# Editing an antibody Fv against an AbrB/MazE/SpoVT family protein

The target is an AbrB/MazE/SpoVT family DNA-binding domain-containing protein from Nitrososphaerota.

Target sequence: MPKAVSVTKKIGKTFKQYGRVTIPQKMLKHSKRREVTVVLEDMRYVFEADKYGRIYLPPEIRQRVEDMQVIEVATSDGNVLVKFKRF

Starting Fv, with VH and VL each numbered sequentially: VH: QVQLKQSGPGLVAPSQSLSITCTVSGFSLTSSEVSWVRQPPGKGLEWLGVIWGSGSTFYNSALKSRLTISKDNSKSQVFLKMNSLQSEDTARYYCASALDEDVLMEYWGQGTSVTVSA VL: DVLMTQSPLSLPVSLGDQASISCRSSQSLLDDDGNAYLEWYLQKPGQSPKLLIYKVSDRFSGVPNRFSGSGSGTDFTLKISRVEAEDLGVYYCFQVLQYPYTFGGGTKLEIK

Structure prediction before any mutation:
């Protein structure tokens, strides 16, 4: 079984302006239909990454994470998860 | 063999709507995207928008309020609709797609010449 | 929107010359993994555009090696080492990182 993999990214101006997150293609190979799940506390939002591995989060989701510092992208059981952290 | 064939009216009255159909062969619209690009006579290229395999659409910011891209996967057809045409919308309109993972516009339609008569 | 500025507008050359075309973006074209998304197209009169270069420097299938692309986050160059008659036409740069995707204004490569 492939082990879980994670990558962290700093939240910058581009994310705040456009909501763009690039998902490593390696992680997307293991995801059914290139699905990416954004996890915010008790809510989950499913996006489909484009051919370049990009998802675009709408303003209301960006607002909920406006005080976070880091985006974590990880694989778990064939799923790609995106989480937000302070640090 | 990948082909994109375009149809639609060539002459349109001001304030009317444009509709162009791009019929694709050699790939599935459920797994590949189609972009639209236009070029006014003697001018440069302008990207209009894209429809992804999922059906998600993204548009040129200046044209977003007048522009709709849609598709019928079972008929292998992608549609460009633009409302409220003016003389500035006179252009050659292209659809384009790709099978290659790294590029957006590998295969191009022949283009549809659209004239908005004064 | 990302503004793409090409220079020169017109580039007269003799066959066999080297040609160099500049493209500058108003924002970095690097994604959050450090990959850059700049393409070059050639449009000959009466034809649809043809892809030449993607990811700044990768030649698309069937493109002669006399074409080379280079550049950094906002400043990009297409070079043609020895211009042939079939290379004449209008060259466009195109950014494919941020919606709306945008073309440069074009550079016409023409005979002196």
């Amino acid at each position: 079984m492939p082990k879980a993999v994670s990558v962290t990214k700093k939240i910058g101006k581009t994310f705040k302006q456009y909501g763009r997150v690039t998902i490593p293609q390696k992680m997307l190979k293991h995801s059914k239909r290139r699905e990416v799940t954004v996890v915010l506390e008790d809510m989950r939002y499913v996006f489909e990454a484009d051919k370049y591995g990009r998802i675009y989060l709408p303003p209301e989701i960006r607002q909920r994470v406006e005080d976070m510092q880091v985006i974590e992208v990880a694989t778990s059981d064939g799923n790609v998860l995106v989480k937000f952290k302070r640090f | 063999q990948v082909q994109l064939k375009q149809s639609g009216p060539g002459l349109v009255a001001p304030s009317q709507s444009l509709s162009i159909t791009c019929t694709v062969s050699g790939f599935s619209l459920t797994s590949s995207e189609v972009s639209w690009v236009r070029q006014p006579p003697g001018k440069g290229l302008e990207w209009l928008g894209v429809i992804w395999g999922s059906g998600s659409t993204f548009y040129n910011s200046a044209l977003k309020s007048r522009l709709t891209i849609s598709k019928d996967n079972s008929k292998s057809q992608v549609f460009l609709k633009m409302n409220s045409l003016q003389s500035e919308d006179t252009a050659r309109y292209y659809c384009a797609s790709a099978l290659d993972e790294d590029v957006l516009m590998e295969y191009w339609g022949q283009g549809t010449s659209v004239t908005v008569s004064a | 929107d990302v503004l793409m500025t090409q220079s020169p507008l017109s580039l007269p050359v003799s066959l066999g010359d080297q040609a160099s075309i500049s493209c500058r973006s108003s924002q970095s074209l690097l994604d959050d993994d450090g990959n850059a998304y700049l393409e070059w197209y050639l449009q000959k009169p009466g034809q649809s555009p043809k892809l030449l270069i993607y990811k700044v420097s990768d030649r698309f299938s069937g493109v002669p090696n006399r074409f080379s692309g280079s550049g950094s986050g906002t400043d990009f160059t297409l070079k043609i080492s020895r211009v042939e008659a079939e290379d004449l036409g209008v060259y466009y740069c195109f950014q494919v990182l941020q919606y709306p995707y945008t073309f440069g204004g074009g550079t016409k490569l023409e005979i002196k």

All structures and binding outcomes here are computed, not measured.

## Around target Y18 and Y52

Step 1. VL V96 rests against target Y52 and hydrogen-bonds through its backbone to target R54. What does V96A do?

Prediction: The design ranks lower, and the starting Fv remains the parent sequence. No reliable binding pose emerges. Alanine is probably too small to support the tyrosine ring.

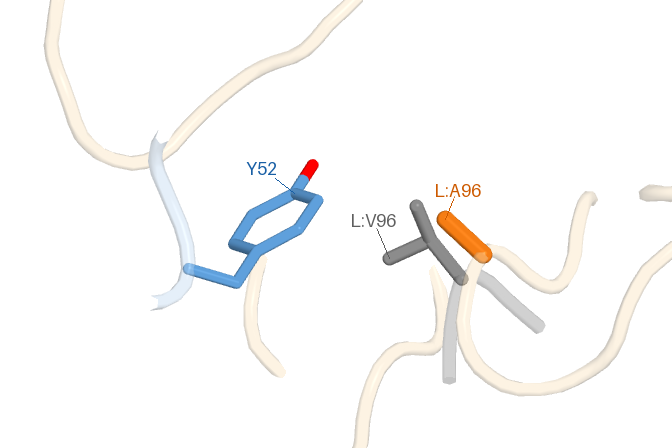
VL V96A beside target Y52, with the old side chain gray, the new one orange and target residues blue. Only one of the repeated predictions is pictured each time, with dashes for its possible hydrogen bonds; the discussion ignores those that don't recur across predictions.

Step 2. VL Q98 lies against target Y18 and hydrogen-bonds to target R20. How does Q98E fare?

Prediction: Predicted affinity is lower. Glutamate keeps the packing and forms a salt bridge with R20, but VL D32 loses its bonds to target K9 and T22, which may outweigh the gain.

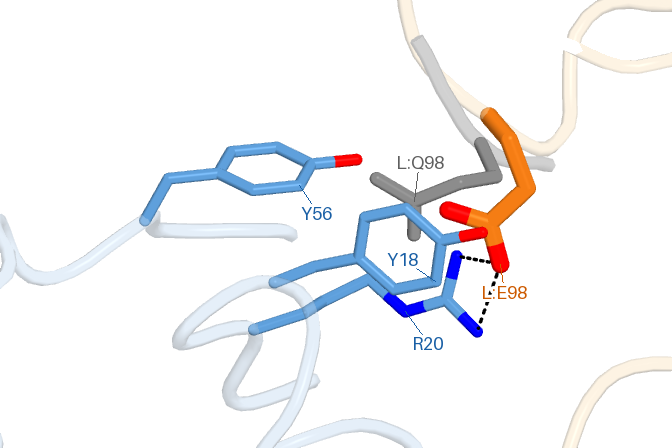
VL Q98E with target Y18, R20 and Y56.

Step 3. VH W52 covers target D50, K51 and Y52, VL Q27 hydrogen-bonds to target Y18, and VL Q98 meets target Y18 and R20. What if VH W52Y, VL Q27M and VL Q98L come together?

Prediction: The rank is about the same, so the parent sequence stays. Tyrosine trades Y52 packing for a bond to the K51 backbone, methionine grazes Y18, and leucine keeps only Y18. VL D31 gains bonds to target R20 and T22, perhaps offsetting losses elsewhere.

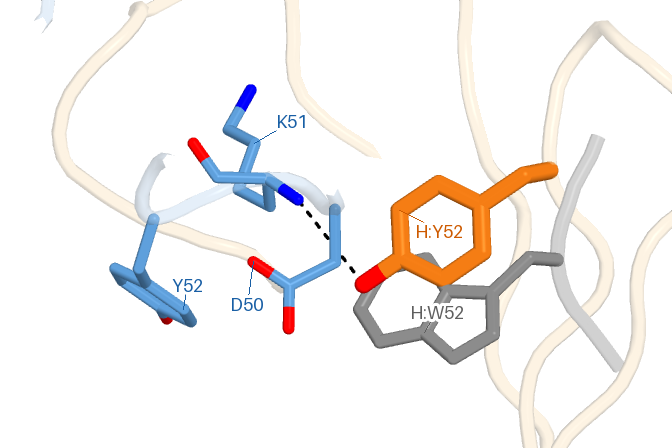
VH W52Y with target D50, K51 and Y52.

Step 4. What does VL Q27L do alone, replacing the glutamine that hydrogen-bonds to target Y18?

Prediction: This variant is predicted to bind more weakly. Leucine sits against Y18, but nonpolar contact apparently does not repay the lost bond.

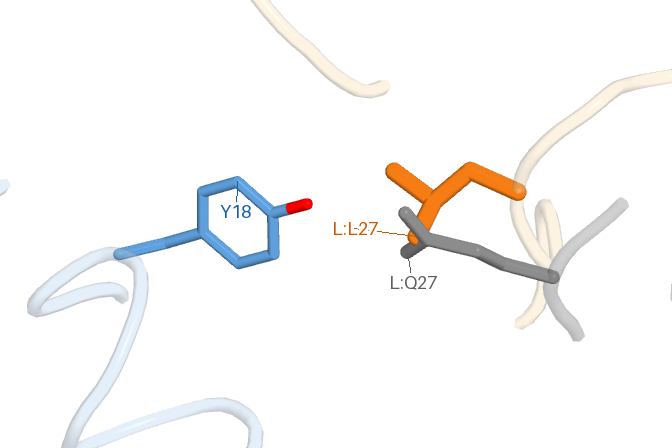
VL Q27L with target Y18.

## Around target E48, K51 and K9

Step 5. VH S54 only brushes target E48, while VL Q27 bonds to target Y18. What follows from VH S54R with VL Q27Y?

Prediction: Predicted affinity is higher, and both edits enter the parent sequence. Arginine lies along target R33, E35 and E48, forming a salt bridge with E35 despite R33's like charge. Its backbone bonds to E48, as do VH G53 and S56. The tyrosine merely skims target Q17 and Y18, so arginine looks the likelier contributor, though neither edit is tested alone.

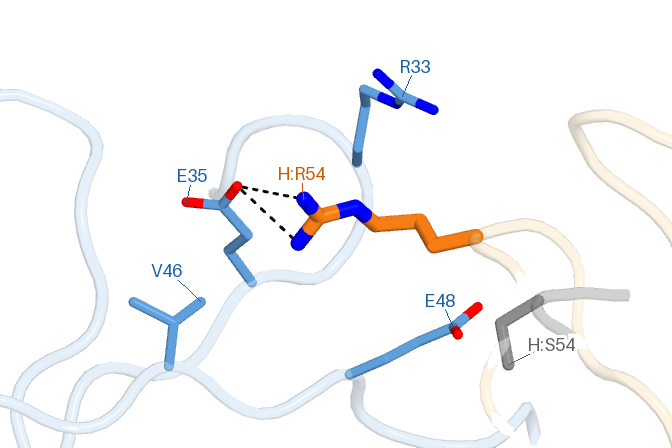
VH S54R with target R33, E35, V46 and E48.

Step 6. VH A98 grazes target K51, and VL D32 makes a salt bridge with target K9 and a hydrogen bond with T22. How do VH A98N and VL D32S fare?

Prediction: The design ranks far lower and has no dependable pose. Serine cannot form that salt bridge, and asparagine may crowd its loop, but either explanation is conjecture.

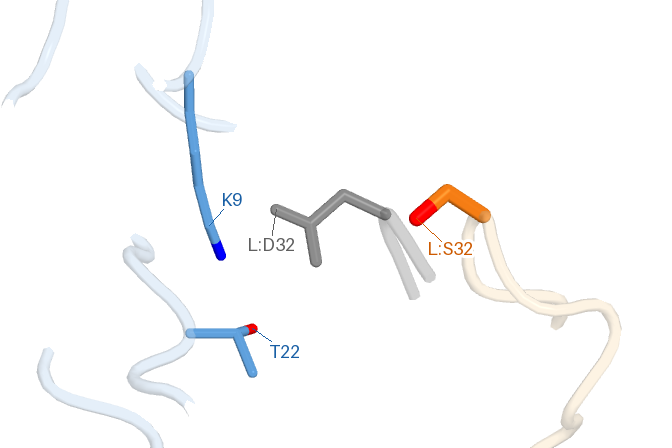
VL D32S laid onto the earlier design's pose, with target K9 and T22.

Step 7. VH G55 makes only glancing contact with target E48. What does G55H change?

Prediction: This is a better predicted binder, and the edit is kept. Histidine also hardly reaches E48. VH W52 gains a bond to the E48 backbone, VH G53 loses its E48 bond, and VH E33 swaps its salt bridge with target K51 for a bond to that residue's backbone. The loop may settle differently, but the contacts do not clearly explain the gain.

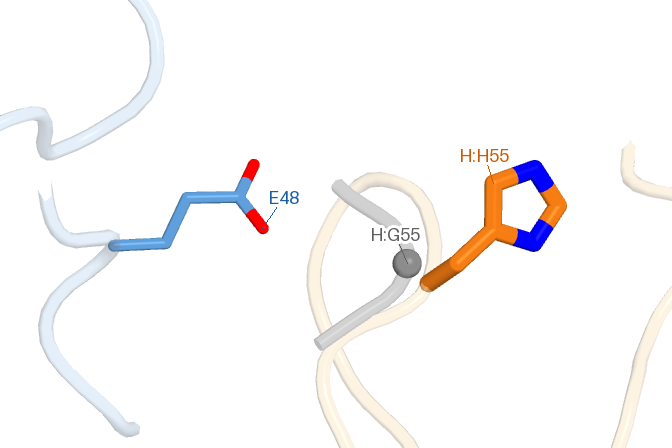
VH G55H with target E48.

## The target's D50–Y52 loop

Step 8. The VH D100 backbone bonds to target K51, and VL Y37 leans on target Y52. What comes of VH D100K with VL Y37A?

Prediction: Predicted affinity is lower. Lysine keeps the backbone bond, but alanine leaves Y52 and only brushes target R54. VL D31 also loses target T22 and R54. Lost aromatic packing is a plausible cause, though the charge reversal may contribute.

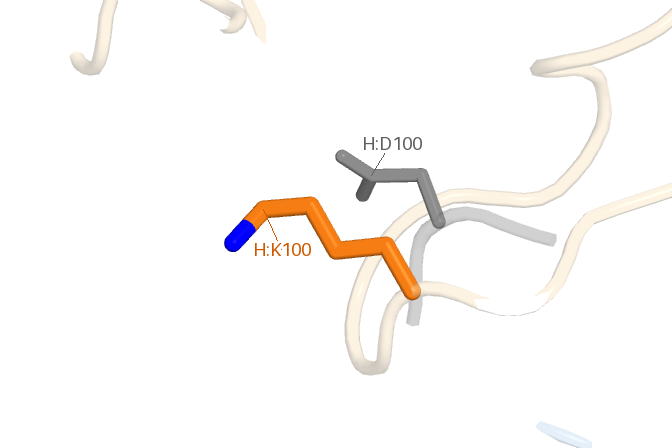
VH D100K, with no target residue close enough to draw.

Step 9. VH L104 skims target K51 and Y52, and VL Y37 rests against that same Y52. What about VH L104E with VL Y37W?

Prediction: The pair gives a poorer predicted binder. Glutamate hydrogen-bonds to Y52 and tryptophan keeps the packing, yet VL D31 again loses target T22 and R54. The larger ring may displace it, or the glutamate may be costly to bury.

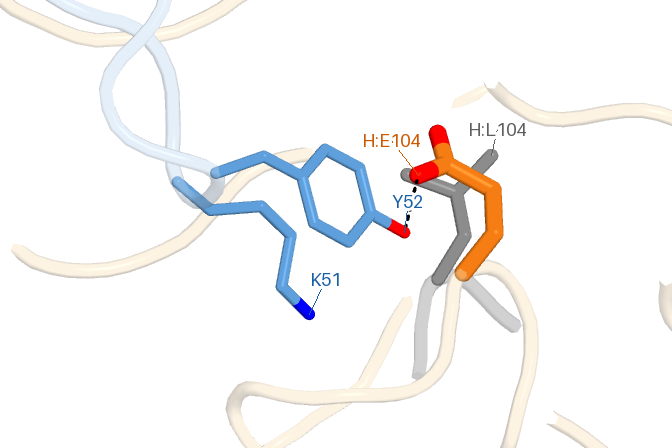
VH L104E with target K51 and Y52.

Step 10. VH E33 contacts target K51 near the like-charged D50, VH D100 bonds to target K51, and VH D102 grazes target Y52. What do VH E33L, D100S and D102K do?

Prediction: The design is predicted to bind far more weakly. Serine and lysine preserve the old contacts, but leucine scarcely reaches K51. Losing E33's hydrogen bond and packing may matter, as may removing so much negative charge near a lysine.

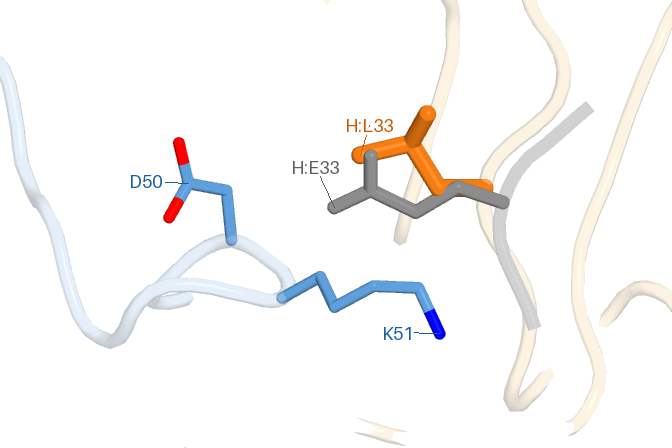
VH E33L with target D50 and K51.

## Around target Y18, R20 and D50

Step 11. VH W52 touches target D50 and bonds to the E48 and A49 backbone. VL L97 rests on target R20, with backbone bonds to target R54 and Y56, and VL Q98 meets target Y18 and R20. How do VH W52L, VL L97V and VL Q98N fare?

Prediction: The design ranks higher, and all three edits carry forward. Leucine fits against target E48 and D50. Valine lies against target R54, with backbone bonds to R20 and Y56, while asparagine keeps glutamine's contacts. VH G53 and S56 gain backbone bonds to target E48. Smaller side chains may let the loops sit closer, though no single edit can be credited.

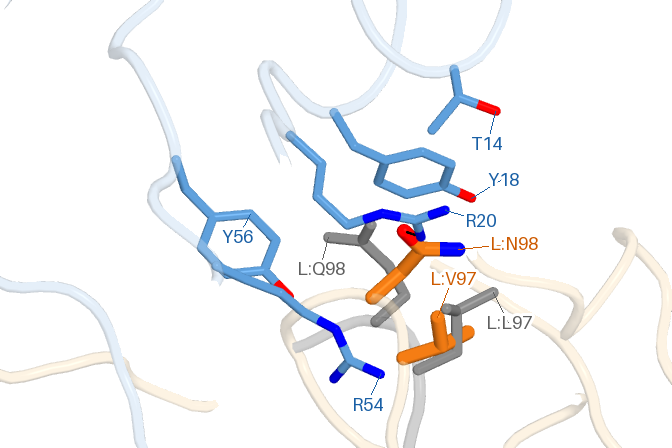
VL L97V and Q98N with target T14, Y18, R20, R54 and Y56.

Step 12. VL Y27 now lies against target K13 and Y18 and bonds to T14. VL D31 forms salt bridges with target R20 and R54 and bonds to T22, while VL N98 meets target Y18 and R20. What follows from VL Y27Q, D31H and N98Y?

Prediction: Predicted affinity is lower. Glutamine just grazes Y18, histidine replaces the salt bridges with hydrogen bonds, and tyrosine keeps Y18 but drops R20. Each loss could contribute.

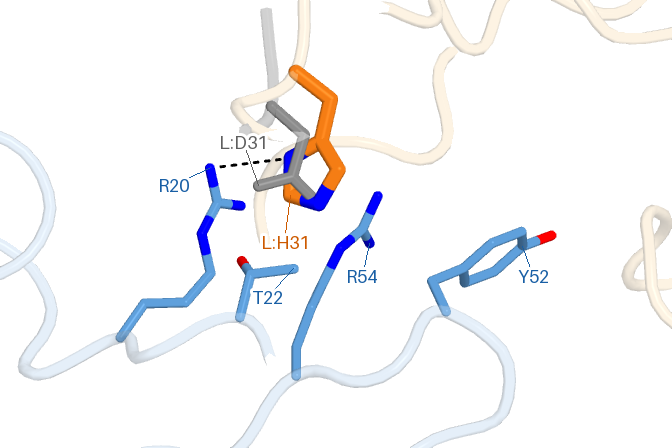
VL D31H with target R20, T22, Y52 and R54.

Step 13. VL Y27 meets the target helix at K13, T14 and Y18, and VL Y37 meets target Y52. What do Y27H and Y37Q do?

Prediction: The result is a poorer predicted binder. Glutamine still touches Y52, but histidine finds no lasting contact. VL D31 cedes its bonds with target R20 and T22 to VL D32. Losing the helix contact is a plausible cause.

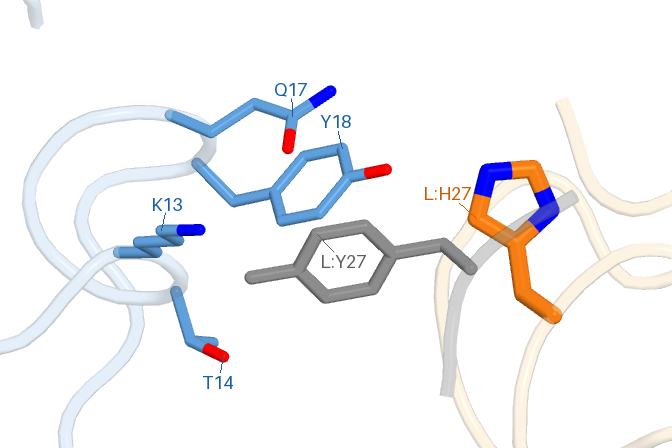
VL Y27H with target K13, T14, Q17 and Y18.

## Backbone contacts of VH CDR2 and the CDR3 loops

Step 14. VH G53 bonds through its backbone to target E48. What happens with G53Y?

Prediction: Predicted affinity is about the same, and the edit is not kept. Tyrosine retains the bond and adds packing against target R34 and K51, which apparently brings little net benefit.

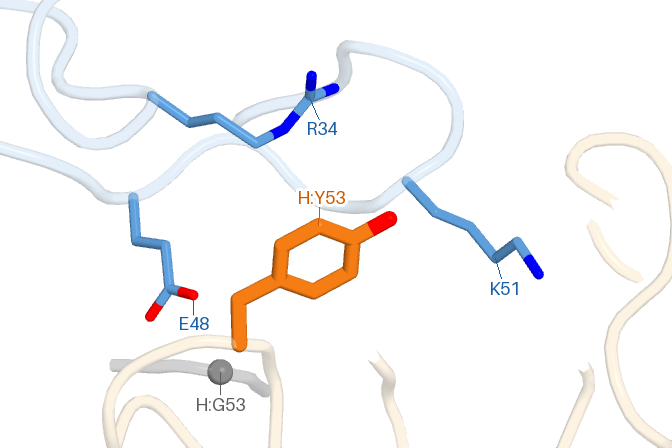
VH G53Y with target R34, E48 and K51.

Step 15. VL V97 rests against target R54, with backbone bonds to R20 and Y56. How does V97Y fare?

Prediction: It ranks about level, leaving the parent sequence in place. Tyrosine lies on target Y18, with backbone bonds to target R20 and R54. VL D32 gains target T14 while VL Y27 loses some helix contacts, so the changes may cancel.

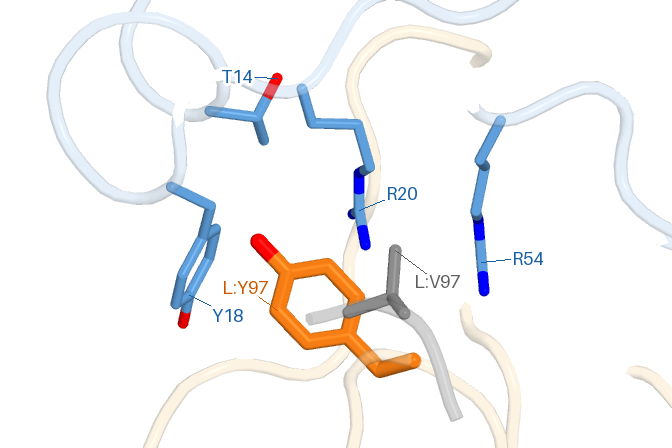
VL V97Y with target T14, Y18, R20 and R54.

Step 16. The VH L104 backbone now bonds to target Y52. What does L104F do?

Prediction: Predicted affinity hardly moves, and leucine stays. Phenylalanine only brushes Y52, suggesting that this bond is dispensable.

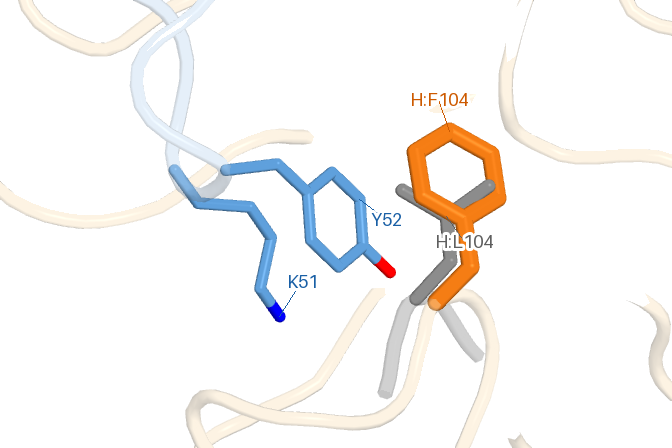
VH L104F with target K51 and Y52.

Step 17. VH D100 reaches target K51 through its backbone. What about D100N?

Prediction: This is a comparable predicted binder and is not carried forward. The bond persists, so a negative charge seems unnecessary here.

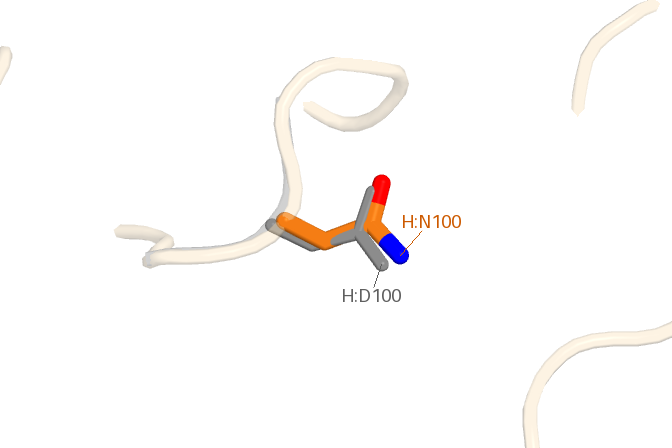
VH D100N, with no target residue near enough to draw.

## The whole interface

The best design comes from step 11 and ranks far higher than the start, with a confidently predicted interface. It carries VH W52L, S54R and G55H, and VL Q27Y, L97V and Q98N.

Final sequence: VH: QVQLKQSGPGLVAPSQSLSITCTVSGFSLTSSEVSWVRQPPGKGLEWLGVILGRHSTFYNSALKSRLTISKDNSKSQVFLKMNSLQSEDTARYYCASALDEDVLMEYWGQGTSVTVSA VL: DVLMTQSPLSLPVSLGDQASISCRSSYSLLDDDGNAYLEWYLQKPGQSPKLLIYKVSDRFSGVPNRFSGSGSGTDFTLKISRVEAEDLGVYYCFQVVNYPYTFGGGTKLEIK

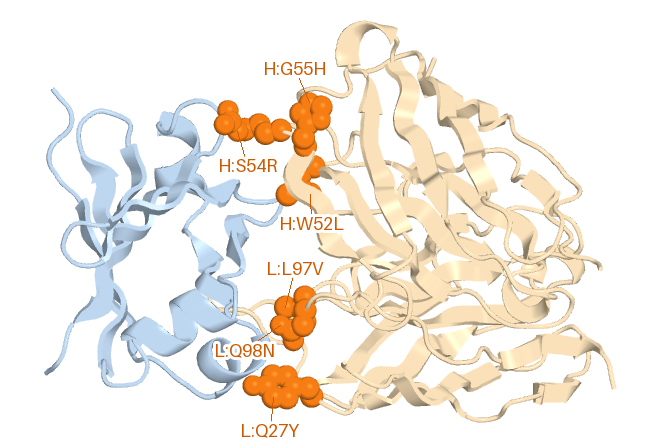
The final complex, with the target pale blue, the binder pale orange and side chains that differ from the start as orange spheres.

What does this target want from a binder? The predictions favor locally matched charges: acidic VL D31 and D32 facing target K9, R20 and R54, and arginine at VH 54 facing target E35. They also favor tyrosine at VL 27 against the target helix, VL Y37 and V96 against target Y52, and VH E33 beside target K51. Histidine is favored at VH 55 despite little direct contact, and the compact VH L52, VL V97 and VL N98 are favored as a set.

Backbone bonds to target E48, K51, R20, R54 and Y56 carry much of the modelled interface, which may explain why VH 53, VH 100 and VL 97 tolerate the single edits tried. The predictions argue against alanine at VL 96, glutamate at VL 98 and leucine at VL 27. With less certainty, since these edits come in groups, they also discourage replacing VL Y27 or Y37, or removing the acids at VH 33, VL 31 and VL 32.